Student: The target is a DUF6894 domain-containing protein from Methylobacterium: MPRFFFHLRHAPGPDGLARDPEGDALPGPGEARAHALAIARGLIARTRVHAVRDWFACTFEVTDEDDRPVMAVPFSDTVMADED

The starting nanobody is: QVQLVESGGGLVQPGGSLRLSCAASGFTFSDNIMTWVRQAPGKGPEWIAVISDDGFSLRTDSTKGRFTISRDNAKNTLYLQMTSLKPEDTALYYCAKDDDDDPDRFYRGPGTQVTVSS

Predicted complex (target, then binder):
Amino acid sequence: MPRFFFHLRHAPGPDGLARDPEGDALPGPGEARAHALAIARGLIARTRVHAVRDWFACTFEVTDEDDRPVMAVPFSDTVMADED
Amino acid sequence: QVQLVESGGGLVQPGGSLRLSCAASGFTFSDNIMTWVRQAPGKGPEWIAVISDDGFSLRTDSTKGRFTISRDNAKNTLYLQMTSLKPEDTALYYCAKDDDDDPDRFYRGPGTQVTVSS
């Protein structure tokens, strides 16, 4: 199975990226997107990392094993529009 | 009461390695997300890495992959493995957790000093 890395973009520039050192083996990009949203929901609910002031301004920059971009998953995608 | 006690700091030469430990008590360690933070003299706190209860972790890019967070839930202990140390890594290193009831508050230990000098 391919391995995907879920790096957290919380601010512009090199100091605004927190890297996922291990990654996760998932069947494909659809599963990687679902995994990114699950992690994001857990972080929003649980973690107070002092460098991150606004989780909803954060994005997962997902890469493959060769550090090539696969997708970007904004944390705002965790919000369901119940009344739209 | 929540207690966090760091150890493993000291004086080390550039290029050296250290393993910091954070002994935790007074809460269910395995249910908590844990963080390492450092503070150099005259600077604000800088978070280093975070690890979730299920093992997902993130680390700051500023340390260029030289520091690895890990946990041993059976021993209620958090670790920071530091390699290729540089003088700019000189700081007080402490572990932290958030407060379950107050999202704006966190608990930290007193810290362990790391000094990297020739």

Where do they meet?

Tutor: All structures and outcomes here are computed, with no measured affinities behind them. Numbering runs sequentially along each chain, not by an antibody scheme.

The binder's CDR2 and adjoining framework lie along target residues Leu17 to Pro21, making backbone hydrogen bonds. CDR2 also reaches a hydrophobic patch formed by the target's strand residues Phe6, Leu8 and Phe60 and helix residue Ile39. CDR1, CDR3 and framework Trp47 meet the target loop running from Thr47 to Ala51.

Student: The first trial is Phe56Ala. In the starting binder, Phe56 rests against target Phe6, Asp20, Ile39 and Phe60. What happens?

Tutor: The substitution is predicted to be damaging, and no reliable binding arrangement emerges. A methyl group probably cannot cover the patch as the ring does. The start remains the running best.

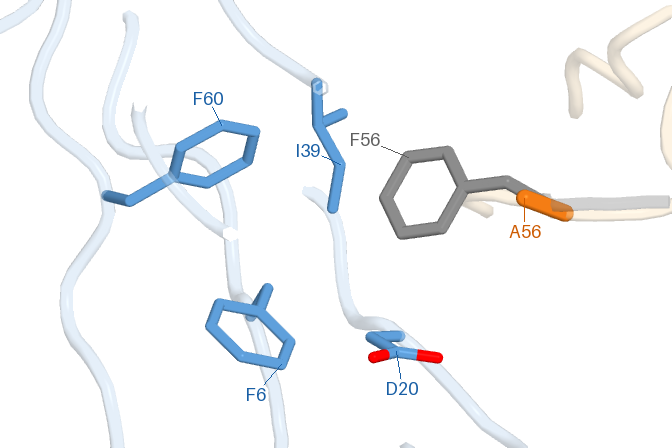
Phe56Ala overlaid on the earlier pose near target Phe6, Ile39 and Phe60, with the old side chain gray, the new orange and target residues blue. Here and below, any dashes link polar atoms that lie close in one sampled model; some don't hold up in repeat predictions, and the text doesn't count them.

Student: What about Ser57Lys/Arg59Met? Ser57 grazes target Arg19, Asp20 and Pro21, while Arg59 touches Pro21 and bonds to Arg19, backbone to backbone.

Tutor: This pair is predicted to be advantageous and becomes the running best. Lys57 lies against target Pro21 and Glu22, forming a salt bridge with the latter, and Met59 keeps the backbone bond. Either the new charge pair or removing a positive charge near Arg19 could be responsible.

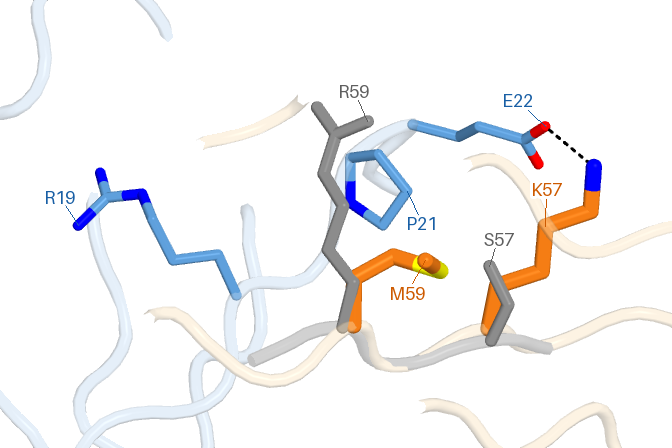
Ser57Lys/Arg59Met beside target Arg19, Pro21 and Glu22.

Student: Next is Lys57Asn/Asp98Trp/Pro103Lys. Lys57 has that salt bridge, Asp98 skims target Arg46 through Val49, and Pro103 brushes Arg48.

Tutor: Together they are predicted to be severely damaging, leaving the binder's placement uncertain. Losing the bridge, or bringing bulk and positive charge to an arginine-bearing surface, may be to blame.

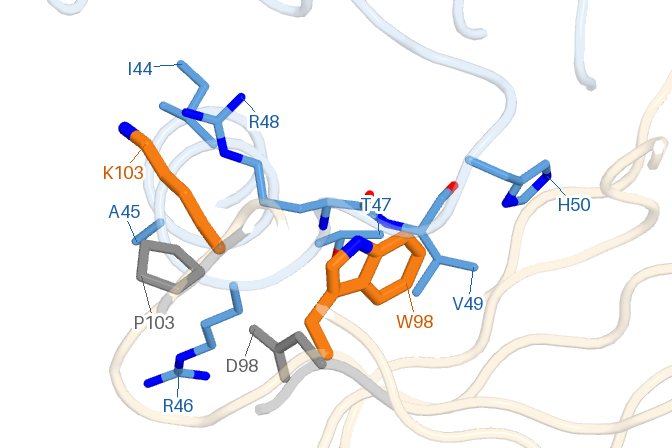
Asp98Trp and Pro103Lys overlaid on the earlier pose near target Arg46, Thr47 and Arg48.

Student: How does Phe56Lys fare, replacing the ring that contacts target Phe6, Asp20, Ile39 and Phe60?

Tutor: It is predicted to be highly damaging, with no dependable pose. Although Asp20 offers an opposite charge, burying lysine among hydrophobic residues is probably too costly.

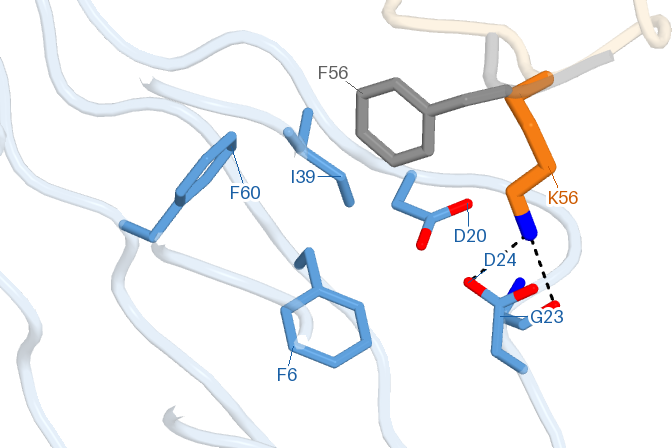
Phe56Lys among target Phe6, Asp20, Ile39 and Phe60.

Student: And Ile33Val/Leu58Gly? In the running best, Ile33 leans on target Arg46, and Leu58 on Leu8 and Ala18.

Tutor: That combination is predicted to be severely damaging, and the complex is poorly defined. Glycine removes a hydrophobic side chain and may loosen the CDR2 backbone, though Val33 could contribute too.

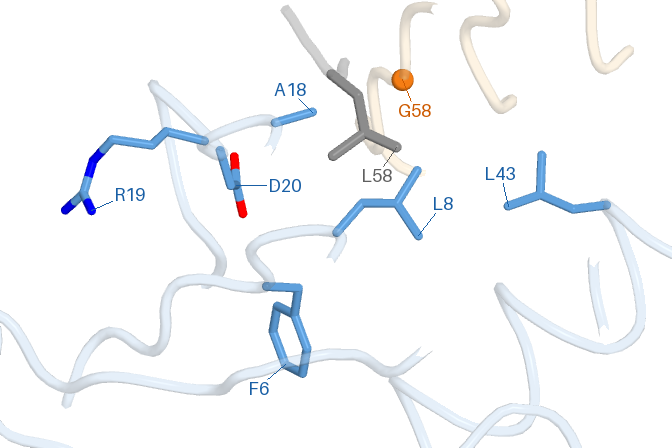
Leu58Gly near target Leu8, Ala18 and Asp20.

Student: Phe106Glu changes a CDR3 residue that currently has no consistent contact with the target. What follows?

Tutor: The change is predicted to be advantageous and is carried forward. Glu106 sits against target His50 and hydrogen-bonds to it. This peripheral spot may be a poor home for a large aromatic ring.

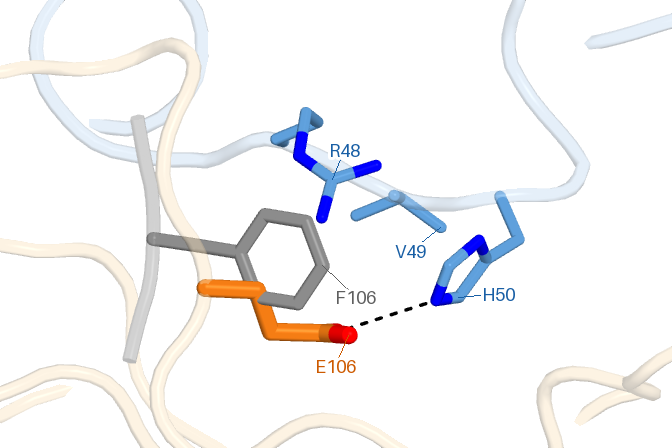
Phe106Glu beside target Arg48, Val49 and His50.

Student: What of Ser52Thr in CDR2? Ser52 also lacks a regular partner on the target.

Tutor: Threonine is predicted to be advantageous and joins the running best. It just reaches target Leu43. Elsewhere, binder Asp61 gains a salt bridge to target Arg19, while Glu106 loses its hydrogen bond to His50. The added methyl may subtly shift how the binder sits.

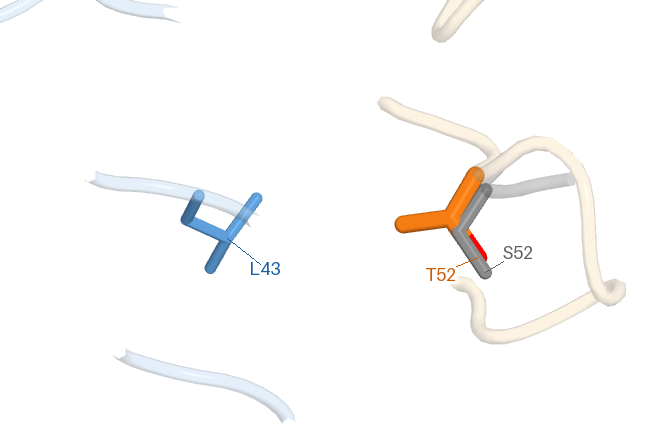
Ser52Thr next to target Leu43.

Student: Then comes Phe56Leu/Leu58Gln/Asp98His. Phe56 covers the hydrophobic patch, Leu58 meets target Leu8, Ala18 and Asp20, and Asp98 grazes Arg46 through Arg48.

Tutor: The trio is predicted to be very damaging, with no trustworthy placement. Losing the ring while making position 58 polar plausibly spoils the hydrophobic packing, but the effects cannot be separated.

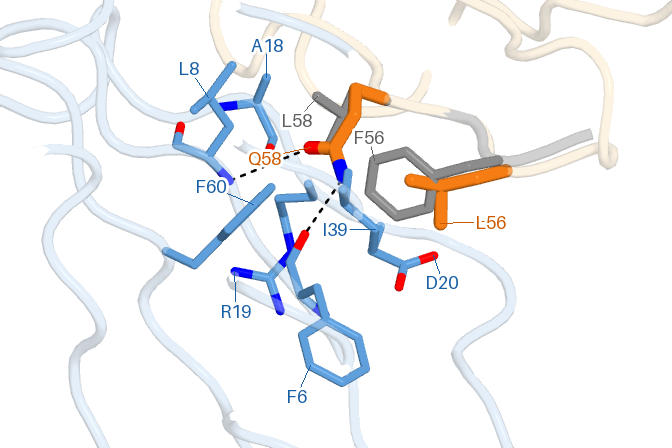
Phe56Leu and Leu58Gln among target Phe6, Leu8, Ala18 and Phe60.

Student: How about Gly55Ile/Phe56Tyr/Met59Leu? Gly55 brushes target Glu22, Phe56 occupies its patch, and Met59 bonds to the backbone of target Arg19.

Tutor: These are predicted to be damaging. Yet Tyr56 retains the ring's contacts and adds a hydrogen bond to the backbone of target Phe6, while Leu59 keeps its bond and touches Pro21. Ile55 makes no lasting contact. The contacts don't explain the loss; replacing flexible glycine or burying a hydroxyl might.

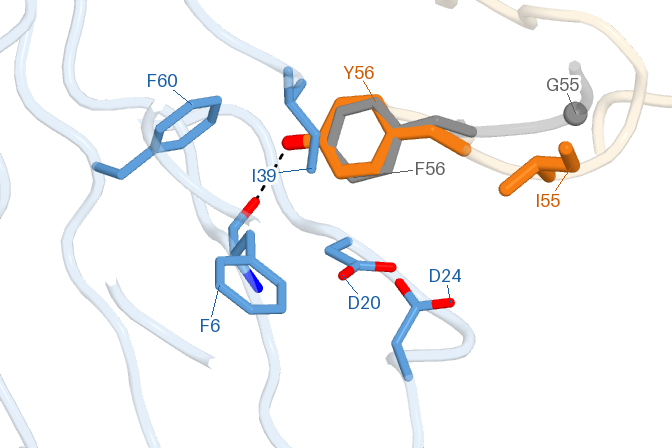
Gly55Ile and Phe56Tyr near target Phe6, Asp20, Ile39 and Phe60.

Student: Lys57Arg/Met59Arg alters the residues that form the salt bridge to target Glu22 and the backbone bond to Arg19. What is the result?

Tutor: The pair is predicted to be severely damaging. Both interactions survive, and Arg59 touches target Pro21, so no lost contact accounts for it. Repulsion between binder Arg59 and target Arg19 would fit the Ser57Lys/Arg59Met result, but neither trial isolates it.

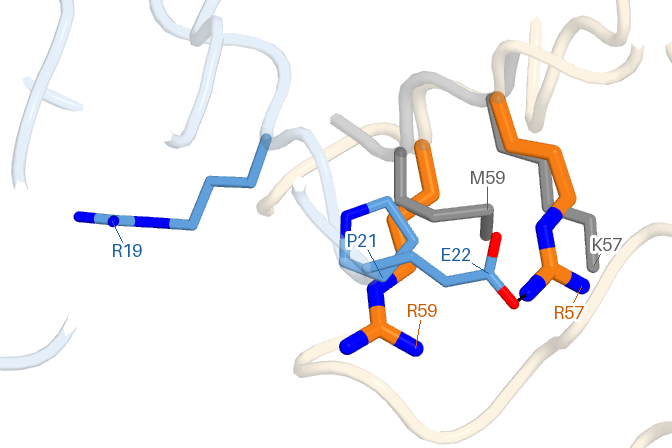
Lys57Arg/Met59Arg beside target Arg19, Pro21 and Glu22.

Student: And Thr52Val/Phe56Ile/Asp104Glu? Thr52 grazes target Leu43, Phe56 sits on the patch, and Asp104 has no persistent contact.

Tutor: This set is predicted to be highly damaging, and the binder has no clear position. Branched isoleucine may be a poor stand-in for a flat ring, although the other substitutions could share the blame.

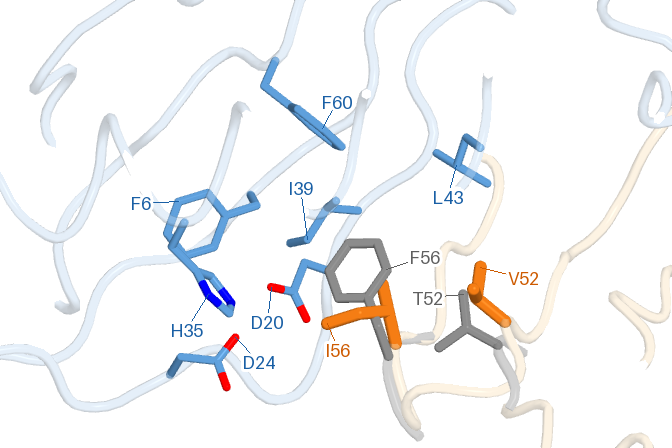
Thr52Val and Phe56Ile near target Phe6, Ile39, Leu43 and Phe60.

Student: Next is Ile33Ala/Pro103Met/Glu106Asp. Ile33 rests on target Arg46, Pro103 skims Thr47 and Val49, and Glu106 now has no stable partner.

Tutor: Predicted to be advantageous, all three enter the running best. Ala33 settles against target Thr47, Asp106 brushes Arg48, and Met103 makes no regular contact. Binder Trp47 and Val50 both gain packing against target Val49. A smaller residue 33 may let that loop nestle closer, though the credit belongs to the set.

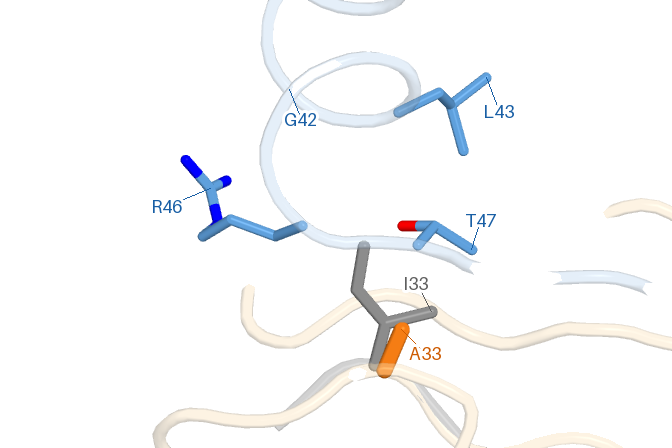
Ile33Ala beside target Leu43, Arg46 and Thr47.

Student: What about Ala33Leu/Met59Ile/Asp98Tyr? Ala33 contacts target Thr47, Met59 engages Arg19 and Pro21, and Asp98 lies against Thr47 and Arg48.

Tutor: The combination is predicted to be damaging. Leu33 meets target Arg46 instead, Tyr98 retains only Arg48, and Ile59 preserves its contacts. Binder Trp47 loses target His10, and binder Val50 loses Val49, suggesting that the larger side chains nudge the surfaces apart.

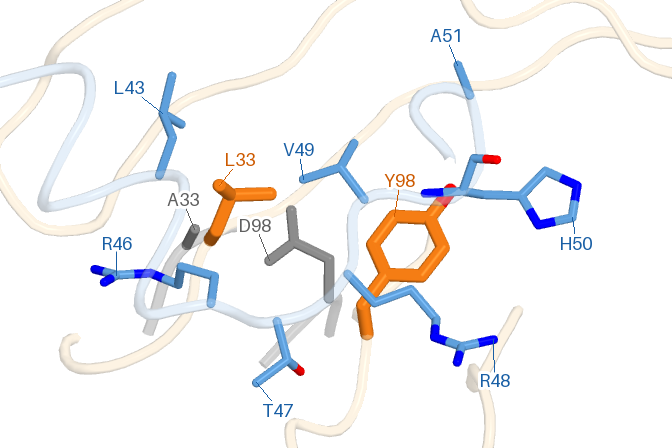
Ala33Leu and Asp98Tyr near target Arg46, Thr47, Arg48 and Val49.

Student: Asp106Leu replaces an aspartate in light contact with target Arg48. How does it compare?

Tutor: Leucine is predicted to be damaging and finds no steady partner. It may leave a bulky hydrophobic group exposed to water.

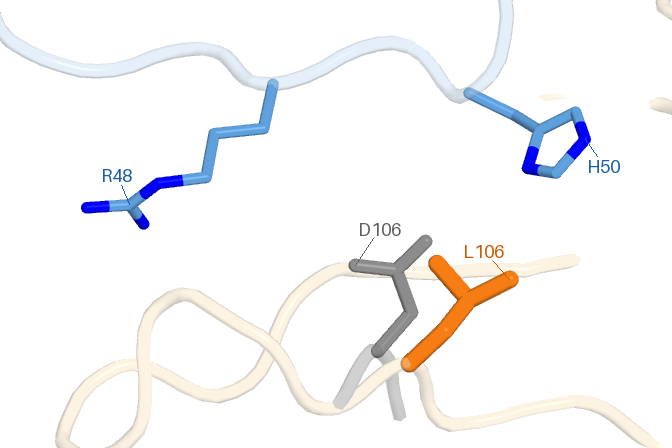
Asp106Leu near target Arg48 and His50.

Student: And Asp100Glu? This CDR3 aspartate also just reaches target Arg48.

Tutor: Despite conserving charge, it is predicted to be damaging. Glu100 has no sustained contact, and binder Asp98 loses its packing against target Thr47. The extra length may disturb the shape of CDR3.

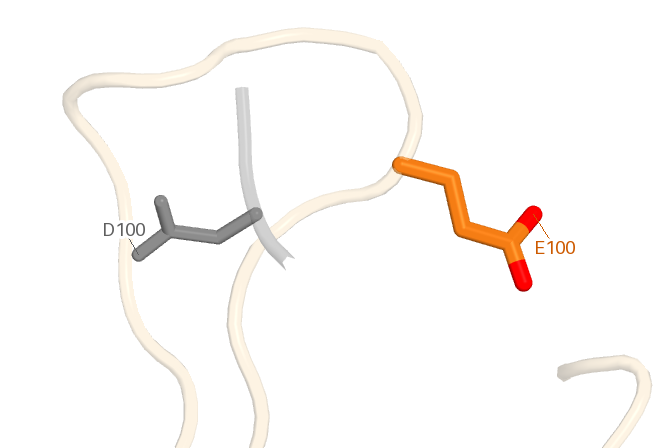
Asp100Glu with the old binder overlaid on the new pose and no target residue close enough to draw.

Student: What happens with Asp106Gln, again replacing the aspartate that brushes target Arg48?

Tutor: This is predicted to be damaging as well. Gln106 makes no consistent contact, so polarity alone seems insufficient here.

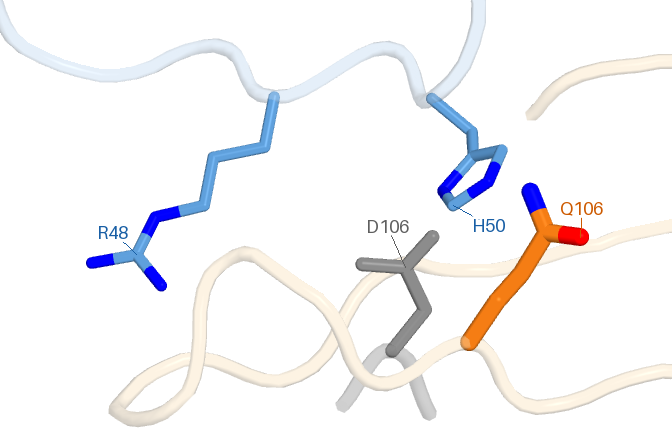
Asp106Gln near target Arg48 and His50.

Student: Consider Leu58Ile/Met59Asn/Asp102Trp. Leu58 touches target Leu8 and Ala18, Met59 engages Arg19 and Pro21, and Asp102 has no regular partner.

Tutor: They are predicted to be severely damaging, without a reliable pose. Isoleucine and asparagine might upset the fit along the target strand, or tryptophan might reshape CDR3.

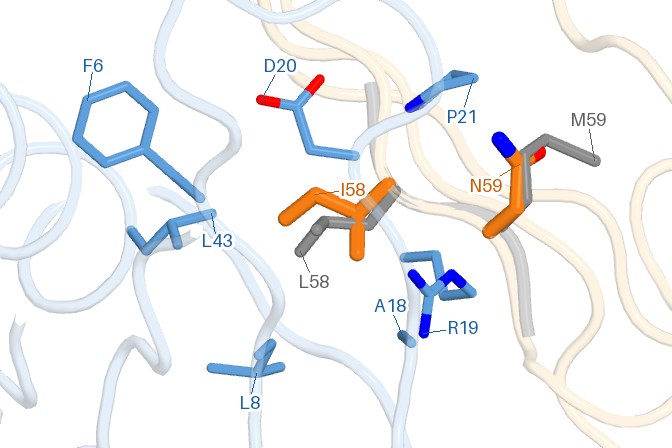
Leu58Ile and Met59Asn overlaid on the earlier pose near target Leu8, Ala18, Arg19 and Pro21.

Student: How about Asp106Pro, at that same glancing contact with target Arg48?

Tutor: Proline is predicted to be tolerated, leaving things essentially unchanged, and the running best keeps Asp106. Pro106 has no lasting contact, so negative charge appears dispensable here. The contacts don't reveal why proline fares better than leucine or glutamine.

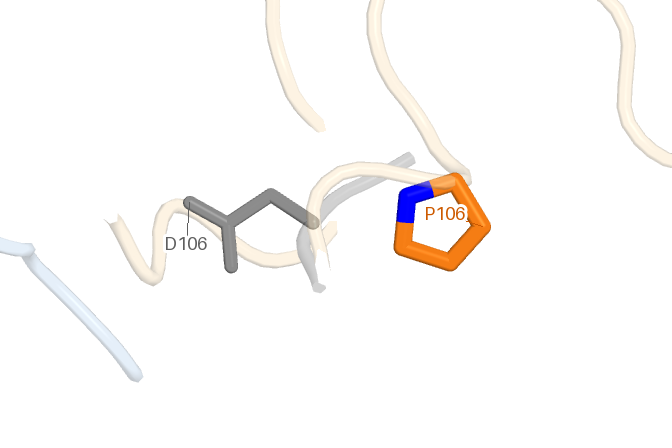
Asp106Pro with the old binder overlaid on the new pose and no target residue near enough to show.

Student: And Phe56Ser/Lys57Val? Phe56 covers the hydrophobic patch, while Lys57 touches target Pro21 and pairs with Glu22.

Tutor: The pair is predicted to be very damaging, and no convincing arrangement emerges. Removing both the ring and the salt bridge probably strips CDR2 of much of its hold.

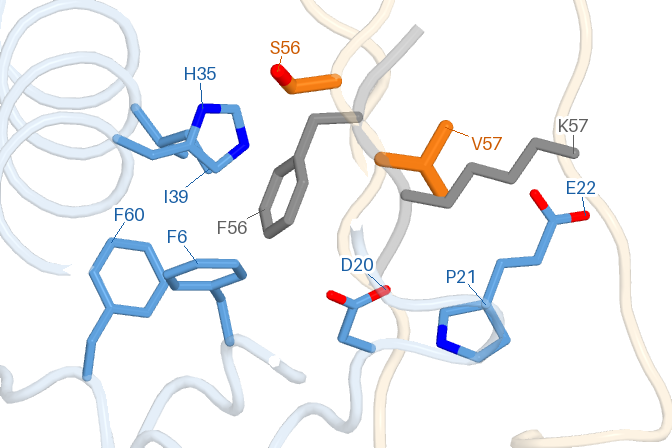
Phe56Ser/Lys57Val among target Phe6, Pro21, Glu22, Ile39 and Phe60.

Student: Which design is best overall?

Tutor: The one carrying Ile33Ala/Ser52Thr/Ser57Lys/Arg59Met/Pro103Met/Phe106Asp. Relative to the start, this set is predicted to be strongly advantageous, with a confidently modelled interface. Its sequence is: QVQLVESGGGLVQPGGSLRLSCAASGFTFSDNAMTWVRQAPGKGPEWIAVITDDGFKLMTDSTKGRFTISRDNAKNTLYLQMTSLKPEDTALYYCAKDDDDDMDRDYRGPGTQVTVSS

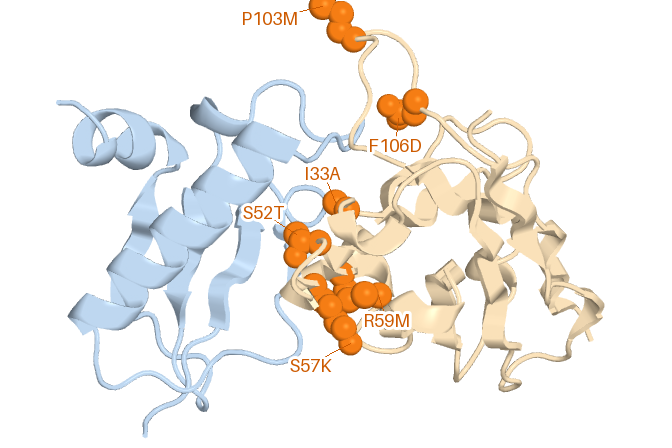
The whole final complex, with the target pale blue, the binder pale orange and side chains that differ from the start as orange spheres.

Student: So what does this target want from a binder?

Tutor: The predictions favor an interface built around CDR2. Phe56 supplies an aromatic ring for target Phe6, Ile39 and Phe60, and Leu58 a hydrophobic side chain for Leu8 and Ala18. Binder Lys57 and Asp53 form salt bridges with target Glu22 and Arg46, respectively. Binder Met59 and Asp61 make backbone bonds to target Arg19 and Leu17, with an uncharged side chain apparently preferable at 59. Threonine is favored over serine at 52.

Against the target loop, the predictions favor hydrophobic Trp47 and Val50 on Val49, and small Ala33 and Asp98 beside Thr47, though the evidence for 33 and 98 comes from combined substitutions. Aspartate is preferred to glutamate at 100, and aspartate or proline to leucine or glutamine at 106.

They argue most clearly against shrinking or charging Phe56, and more tentatively against replacing Leu58 or Lys57 or adding bulk at 33 and 98. An extra hydrogen bond or a conserved charge does not by itself ensure better predicted binding.